An arginine on a strand of archaeal translation initiation factor 5A marks this binding site, with a tyrosine beside it and a mix of lysines and nonpolar side chains nearby. The binder is a nanobody. Every structure and outcome here is computed, so treat each as a plausible estimate rather than a measurement.

Target: MGWQEAEVRELKVGRYMMVDETPCKIMEINLSKPGKHGEAKARIVAIGIFDNQKKSVVFPVKHKVKVPIIEKKNAQVLSVANNEAQLMDSETYETFVLPLEPDQIDKVKPGTEVSYWEAMGTRRIMLQN

Starting nanobody: QVQLQESGGGLVQAGGSLRLSCAASGTSSSIFWMGWYRQAPGKEREFVATIDWDGDTYYADSVKGRFTISRDNAKNTVYLQMNSLKPEDTAVYYCAVDFWNNIKTEYWGQGTQVTVSS

Predicted starting complex, target first:
């Protein structure tokens, strides 16, 4: 299972949540009191981590949402061609191809190790900061 | 045990600058996500700035253009450069950190006081 459950009141800006089956980074959380006796609600603004689309939702603070599981892994760079890298996971030996972003092309070299992250079946190369 | 050590707080006049640091020790895991939050007396803790594993930064509207978050992965340290400080920036500042192997577990520092006099 690629996600875990959390209540909206446990969420924080800069953390992650699923919105309409899309993993999103939380940008804003604004609490409001609905009337004098209602349960507090949170207005959440989030951005999809893959599509960069901004989304706005409102939930009661006790409402449960999905939080994506995000893993960091390492891979060996087997080859680089056509702005793509062929990689082999350092632990499982699975091979796969990932596209290189423009700022990665000169930095990802055959024979080196890179980190990548995986969430919800999607992988991306991480550059060393 | 994971330890977060915050530093760099203090008293400064309005218009001045401070640089906060939050150094993580007691783990070999890389930092996944880090952020600064603040809490003024009698108020809820509020978001200030975050930087994720990808280097993207996000800021509360009240600090945009004045504060800069950065990180040094080799030192497992996050920084908050605070310029053009205002009395309303007075608060206890907390760093929060998630590590790759413990994304579910949130670690918080004990906080550092920032006081901006007019």
């Amino acid at each position: 299972m690629g996600w875990q459950e959390a209540e909206v009141r446990e969420l924080k800006v800069g953390r992650y949540m699923m919105v309409d089956e899309t993993p999103c980074k939380i940008m804003e959380i604004n609490l409001s009191k609905p009337g004098k006796h209602g349960e507090a609600k949170a207005r959440i603004v989030a951005i999809g981590i893959f599509d960069n689309q901004k989304k706005s939702v409102v939930f009661p603070v006790k409402h449960k949402v999905k939080v994506p599981i995000i893993e960091k892994k390492n891979a060996q760079v087997l080859s680089v061609a056509n702005n793509e890298a062929q990689l082999m996971d350092s632990e499982t030996y699975e091979t796969f191809v990932l596209p290189l972003e423009p700022d990665q092309i000169d930095k990802v070299k055959p024979g080196t190790e890179v980190s990548y992250w995986e969430a919800m079946g999607t992988r991306r190369i991480m550059l060393q900061n | 045990q994971v330890q977060l050590q915050e530093s760099g707080g203090g008293l400064v006049q309005a218009g001045g600058s401070l640089r906060l640091s939050c150094a993580a020790s007691g783990t070999s895991s890389s930092i996944f996500w880090m952020g600064w939050y603040r809490q003024a007396p009698g108020k809820e803790r509020e978001f200030v700035a975050t930087i994720d594993w990808d280097g993207d930064t996000y800021y509360a509207d009240s600090v945009k253009g004045r504060f800069t978050i950065s990180r040094d992965n080799a030192k497992n340290t996050v920084y908050l450069q605070m310029n053009s400080l205002k009395p309303e920036d007075t608060a206890v500042y907390y760093c929060a950190v998630d590590f790759w192997n413990n994304i579910k577990t949130e670690y918080w520092g004990q906080g550092t006081q920032v006081t901006v006099s007019s």

Numbering is sequential along each chain and follows no antibody scheme. The arginine is target R15. Each mutant is built from and compared with the parent, the best design so far.

## Mutant 1

With F32I, D98L and E106T, the complex is predicted to form less readily. In the parent, CDR1 residue F32 rests against target Y16 and I70, while CDR3 residues D98 and E106 form salt bridges with R15. Removing those charges may matter, but the mutant cannot be placed reliably, and no substitution can be singled out.

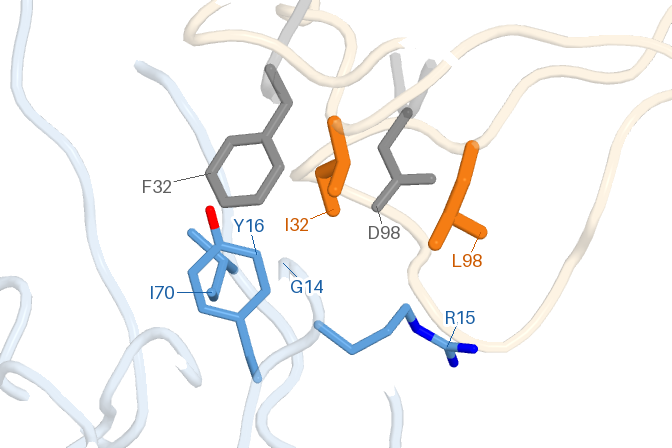
F32I and D98L near target R15, Y16 and I70, with old side chains gray, new ones orange and target residues blue. Dashes in these pictures mark polar contacts in a single prediction; some don't hold up in repeat predictions, and the text doesn't count them.

## Mutant 2

Predicted binding after E106H is worse than the parent's. The glutamate touches target K12 and pairs with R15. The mutant's pose is uncertain, but a mostly neutral histidine probably suits these positive neighbors less well.

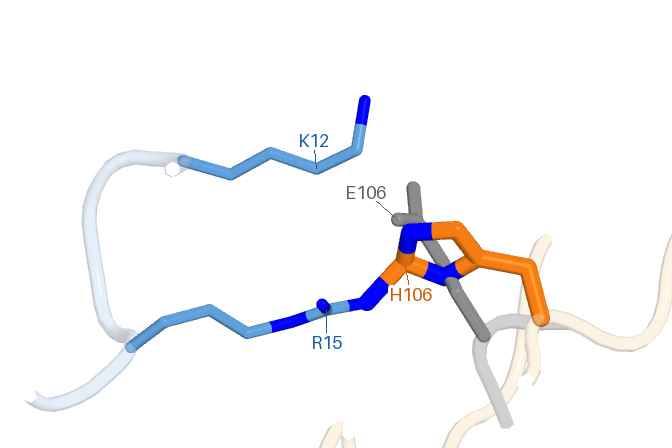
E106H beside target K12 and R15.

## Mutant 3

On this prediction, T50D would weaken binding. T50, in CDR2, only grazes target V13 and G14. No dependable pose emerges for aspartate, which may lose surrounding water here without finding a positive partner.

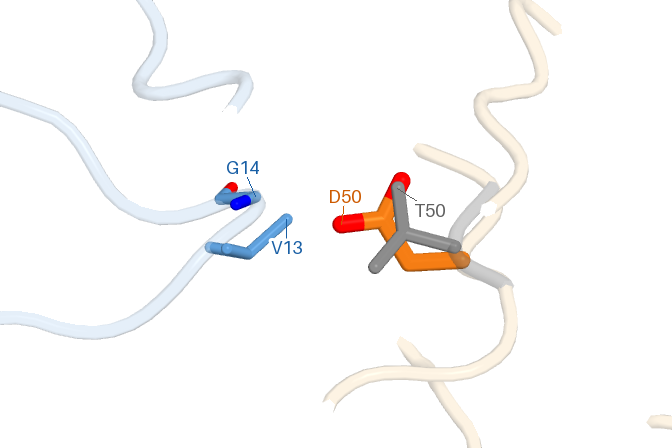
T50D overlaid on the parent's pose, near target V13 and G14.

## Mutant 4

The computed outcome for M34G, I103P and K104N is a loss. In the parent's CDR3, I103 meets target I70 and K104 meets Q4, while M34 in CDR1 makes no lasting contact. Glycine loosens a backbone and proline constrains it, so altered loop shapes could explain why the mutant has no clear placement.

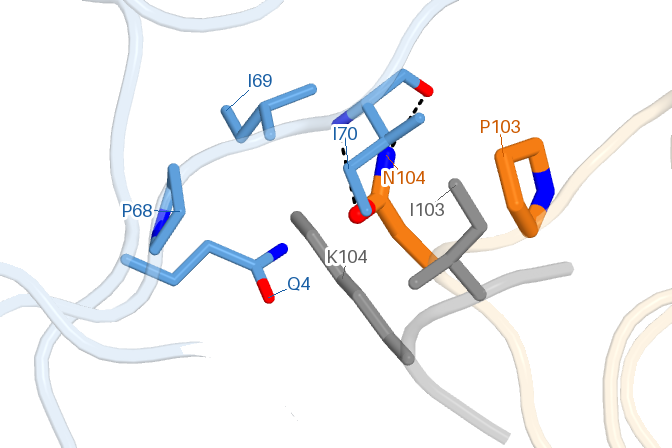
K104N and I103P near target Q4, P68 and I70.

## Mutant 5

After W33A, W53H and Y58M, the complex is expected to form less readily. The parent's W33 hydrogen-bonds to the backbone of target G14. In CDR2, W53 lies against target W117 and M126, and Y58 against K25 and M27. Shrinking these aromatics probably sacrifices contact surface, though the new geometry is unresolved.

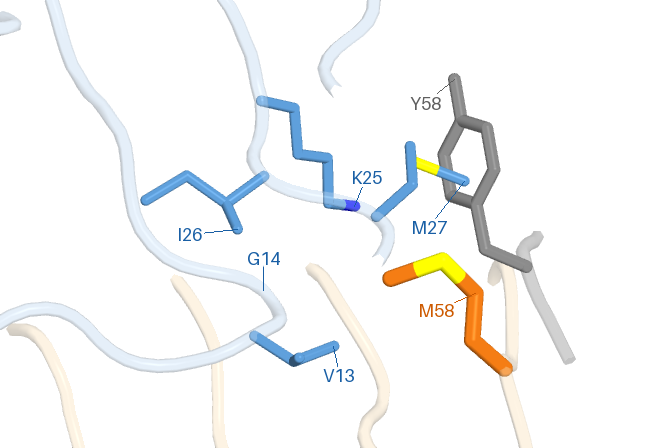
Y58M near target V13, K25 and M27.

## Mutant 6

Modelled binding after D52K, D54E and Y58W falls below the parent's. Binder D52 forms a salt bridge with target K25, which Y58 also touches, whereas D54 has no regular partner. The new lysine may repel K25, but an uncertain pose and the accompanying substitutions leave that open.

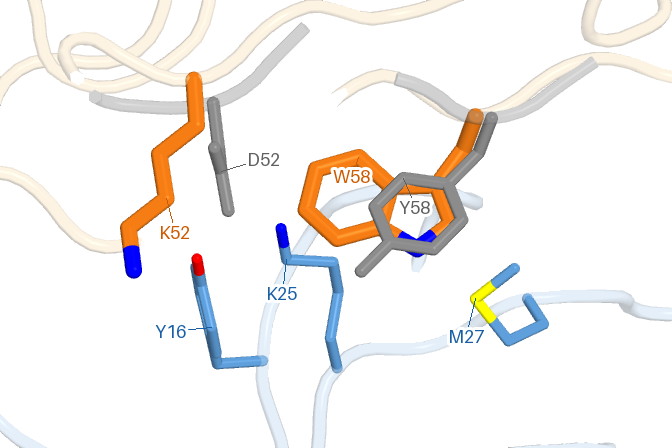
Y58W and D52K overlaid on the parent's pose, near target Y16, K25 and M27.

## Mutant 7

Y58D is predicted to make binding weaker. An acid near target K25 looks attractive, but the tyrosine lies against both that lysine and M27. Although the mutant lacks a trustworthy pose, the result suggests that nonpolar contact matters more here than charge.

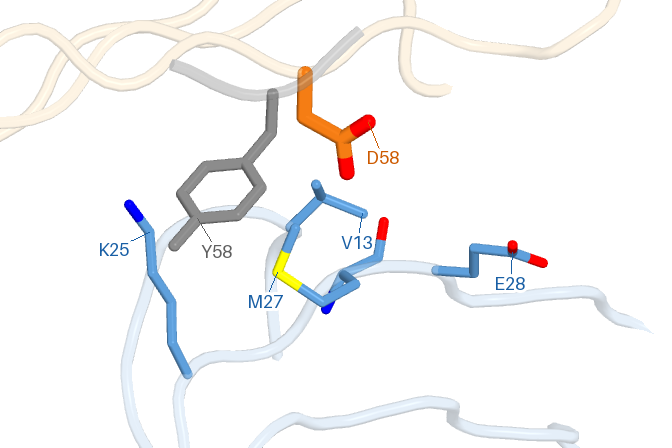
Y58D near target V13, K25, M27 and E28.

## Mutant 8

W33Y, Y58S and K104N amount to a predicted loss. They alter the binder's contacts with target G14, the K25/M27 patch and Q4, respectively. Tyrosine may not reproduce tryptophan's hydrogen bond, and serine offers little nonpolar surface, but the new contacts cannot be read with confidence.

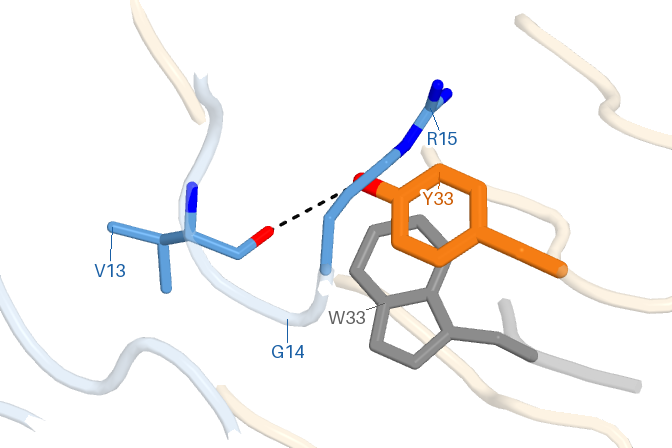
W33Y beside target V13, G14 and R15.

## Mutant 9

With I103V, the complex is predicted to form more readily. Isoleucine contacts target I70, whereas valine, one carbon smaller, settles against V67. Elsewhere, binder W33 gains contact with target K12, and binder S30 loses its hydrogen bond to K72. The smaller side chain may let CDR3 sit more comfortably. This mutant becomes the parent.

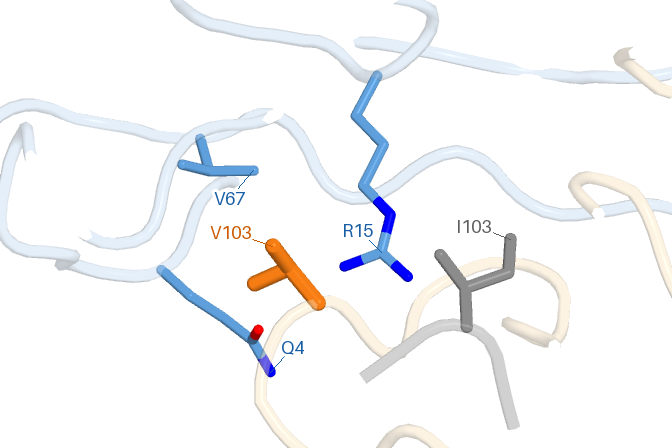
I103V near target Q4, R15 and V67, with the old binder overlaid on the new pose.

## Mutant 10

Computed binding after D56V is worse than the new parent's. D56, in CDR2, forms a salt bridge with target K25, while valine finds no lasting partner. Losing that pairing seems to outweigh the contact that binder F32 regains with target I70.

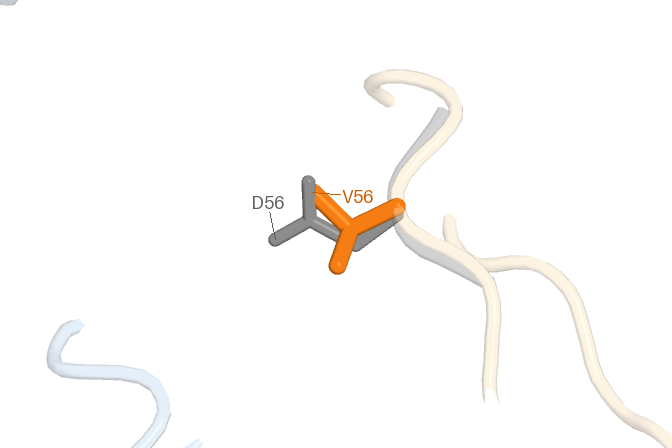
D56V with the old binder overlaid on the new pose and no target residue close enough to draw.

## Mutant 11

On this prediction, W33F, D56L and V103A would make binding far weaker. The parent's W33 now hydrogen-bonds to the backbone of target V13, which a phenylalanine side chain cannot do. Leucine cannot keep the salt bridge to target K25, and alanine has less reach toward V67. With no settled pose, any of these could contribute.

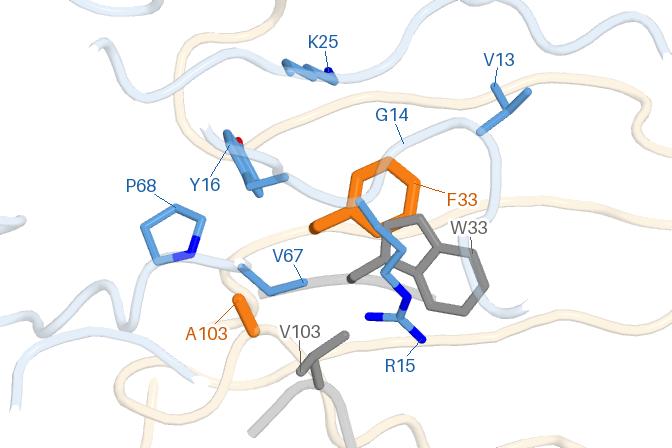
W33F and V103A near target V13, G14, R15 and V67.

## Mutant 12

The modelled outcome for W33E, D98S and W100M is a large loss. In the parent, W33 and D98 both engage target R15, while W100 in CDR3 spreads across I70, E71, K72, W117 and M126. Removing broad rings along with a salt bridge plausibly explains why no convincing complex emerges.

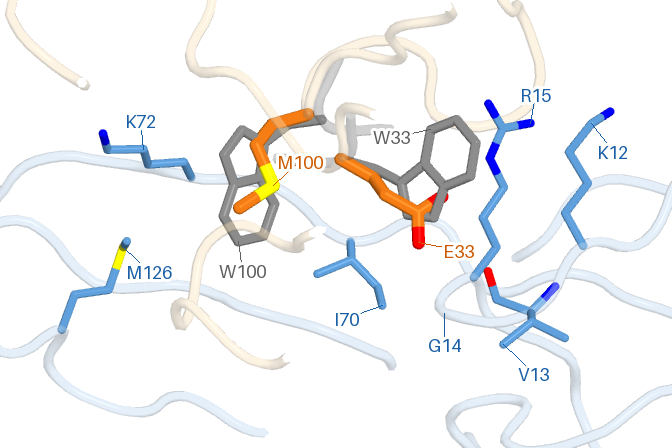
W100M and W33E overlaid on the parent's pose, near target G14, R15, I70, K72 and M126.

## Mutant 13

After D52G, Y58L and W100R, the complex is expected to form less readily. Glycine and leucine cannot keep the parent's salt bridge and hydrogen bond to target K25. Arginine may also bring positive charge near target K72, although its placement is uncertain.

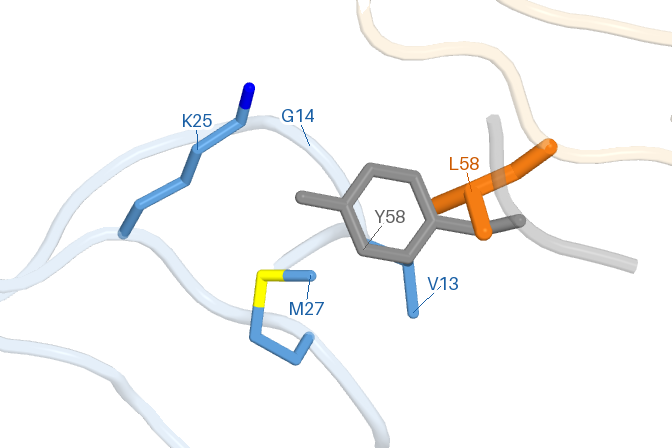
Y58L near target V13, G14, K25 and M27.

## Mutant 14

Predicted binding after F32L, Y58R and W100G is far worse than the parent's. The binder gives up the ring that meets target Y16, gains a positive charge where it faces K25, and loses the whole W100 side chain. Each could hurt, and there is no reliable structure to distinguish them.

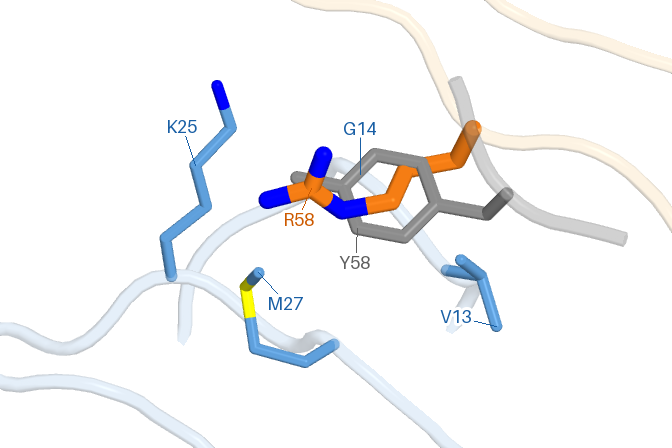
Y58R near target V13, G14, K25 and M27.

## Mutant 15

W33Y, W100Y and V103E are predicted to weaken binding greatly. Tyrosines may cover the surfaces around target G14 and I70 less well than tryptophans, and glutamate puts charge where valine meets nonpolar target V67. The pose is unresolved, and the tyrosines cannot be judged apart from the glutamate.

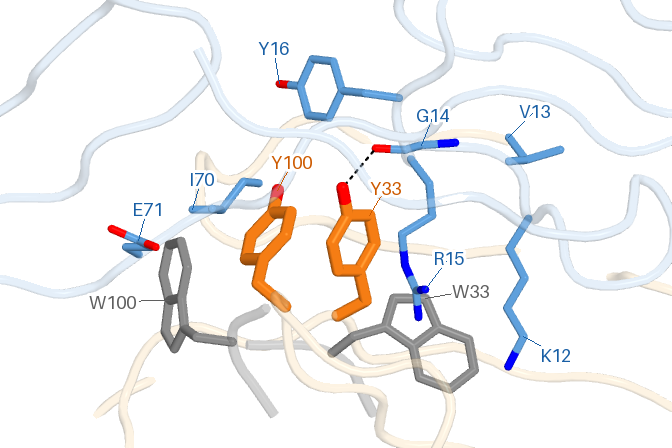
W33Y and W100Y near target G14, R15, I70 and E71.

## Mutant 16

The computed outcome for D54F, Y58V and N101L is a large gain. In CDR2, position 54 trades the parent's salt bridge with target K25 for a ring lying against W117, R124 and M126. V58 loses tyrosine's hydrogen bond but still contacts target V13, K25 and M27. In CDR3, N101's backbone hydrogen bond to target I70 disappears, and leucine merely brushes R15.

The binder also repositions. Its F32 moves from target Y16 to W117, its W33 gains Y16 while losing K12 and the bond to V13, and its D56 pairs with R124. The new aromatic contact is an appealing explanation, but the credit belongs to the set, which carries forward as the parent.

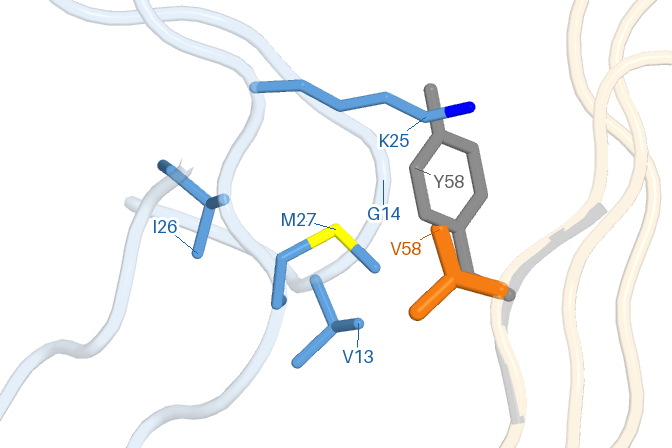
Y58V near target V13, K25 and M27, with the old binder overlaid on the new pose.

## Mutant 17

With T57I, the complex is predicted to form far less readily. Both side chains at this CDR2 position only skim target K25, and binder K104 and E106 even gain salt bridges to target E10 and R15. The contacts do not explain the loss.

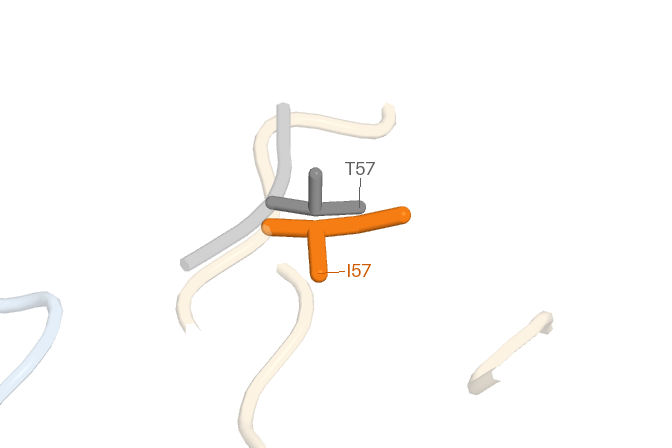
T57I, with no target residue close enough to draw.

## Mutant 18

Modelled binding after D98S is far worse than the parent's. Serine hydrogen-bonds to target R15 in place of the salt bridge. The binder moves, with W33 leaving target Y16 and F54 leaving M126, although F32 gains I70. The charge pair may therefore help hold the wider interface in position.

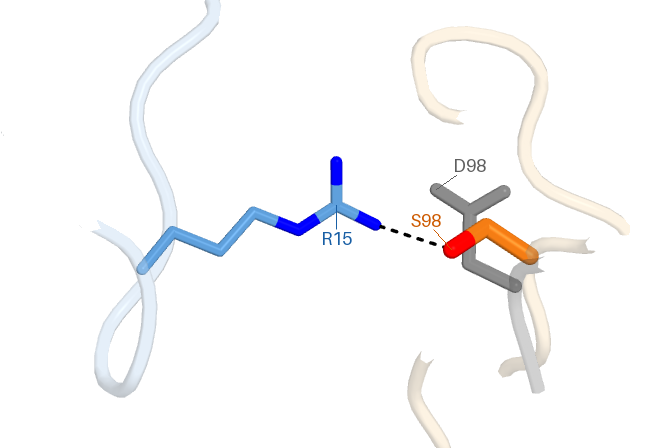
D98S beside target R15.

## The resulting design

Mutant 16 is the best design. It carries I103V, D54F, Y58V and N101L, has a confidently modelled interface, and is predicted to bind far better than the starting nanobody.

Final nanobody: QVQLQESGGGLVQAGGSLRLSCAASGTSSSIFWMGWYRQAPGKEREFVATIDWFGDTVYADSVKGRFTISRDNAKNTVYLQMNSLKPEDTAVYYCAVDFWLNVKTEYWGQGTQVTVSS

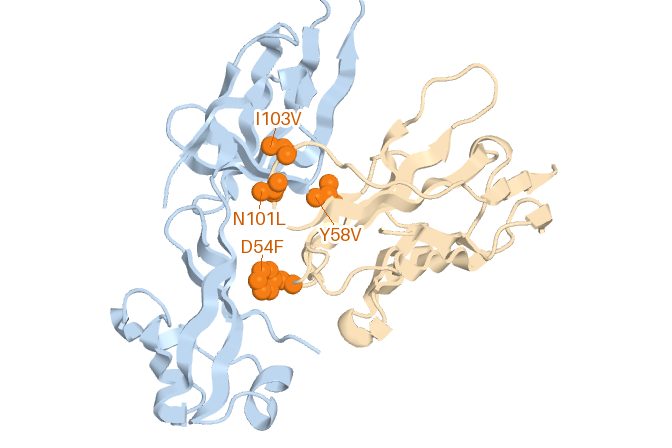
The final complex, with the target pale blue, the binder pale orange and side chains that differ from the start as orange spheres.

The predictions favor an acid at binder position 98 facing target R15, and another at 56, which pairs with K25 or R124 depending on the pose. Around these, the best model places aromatic F32, W53 and F54 on the target's W117/M126 patch, W33 along G14 to Y16, and W100 against K72. Evidence for these rings comes from combined substitutions, so their individual worth is uncertain. Position 58 appears to need nonpolar surface for target V13, K25 and M27, which valine supplies in the best combination, and valine is favored over isoleucine at 103.

The predictions argue against neutralizing binder D56 or D98, placing aspartate at 50 or 58, and introducing E106H or T57I. They also favor keeping W33 and W100, since every combination that replaces either fares worse.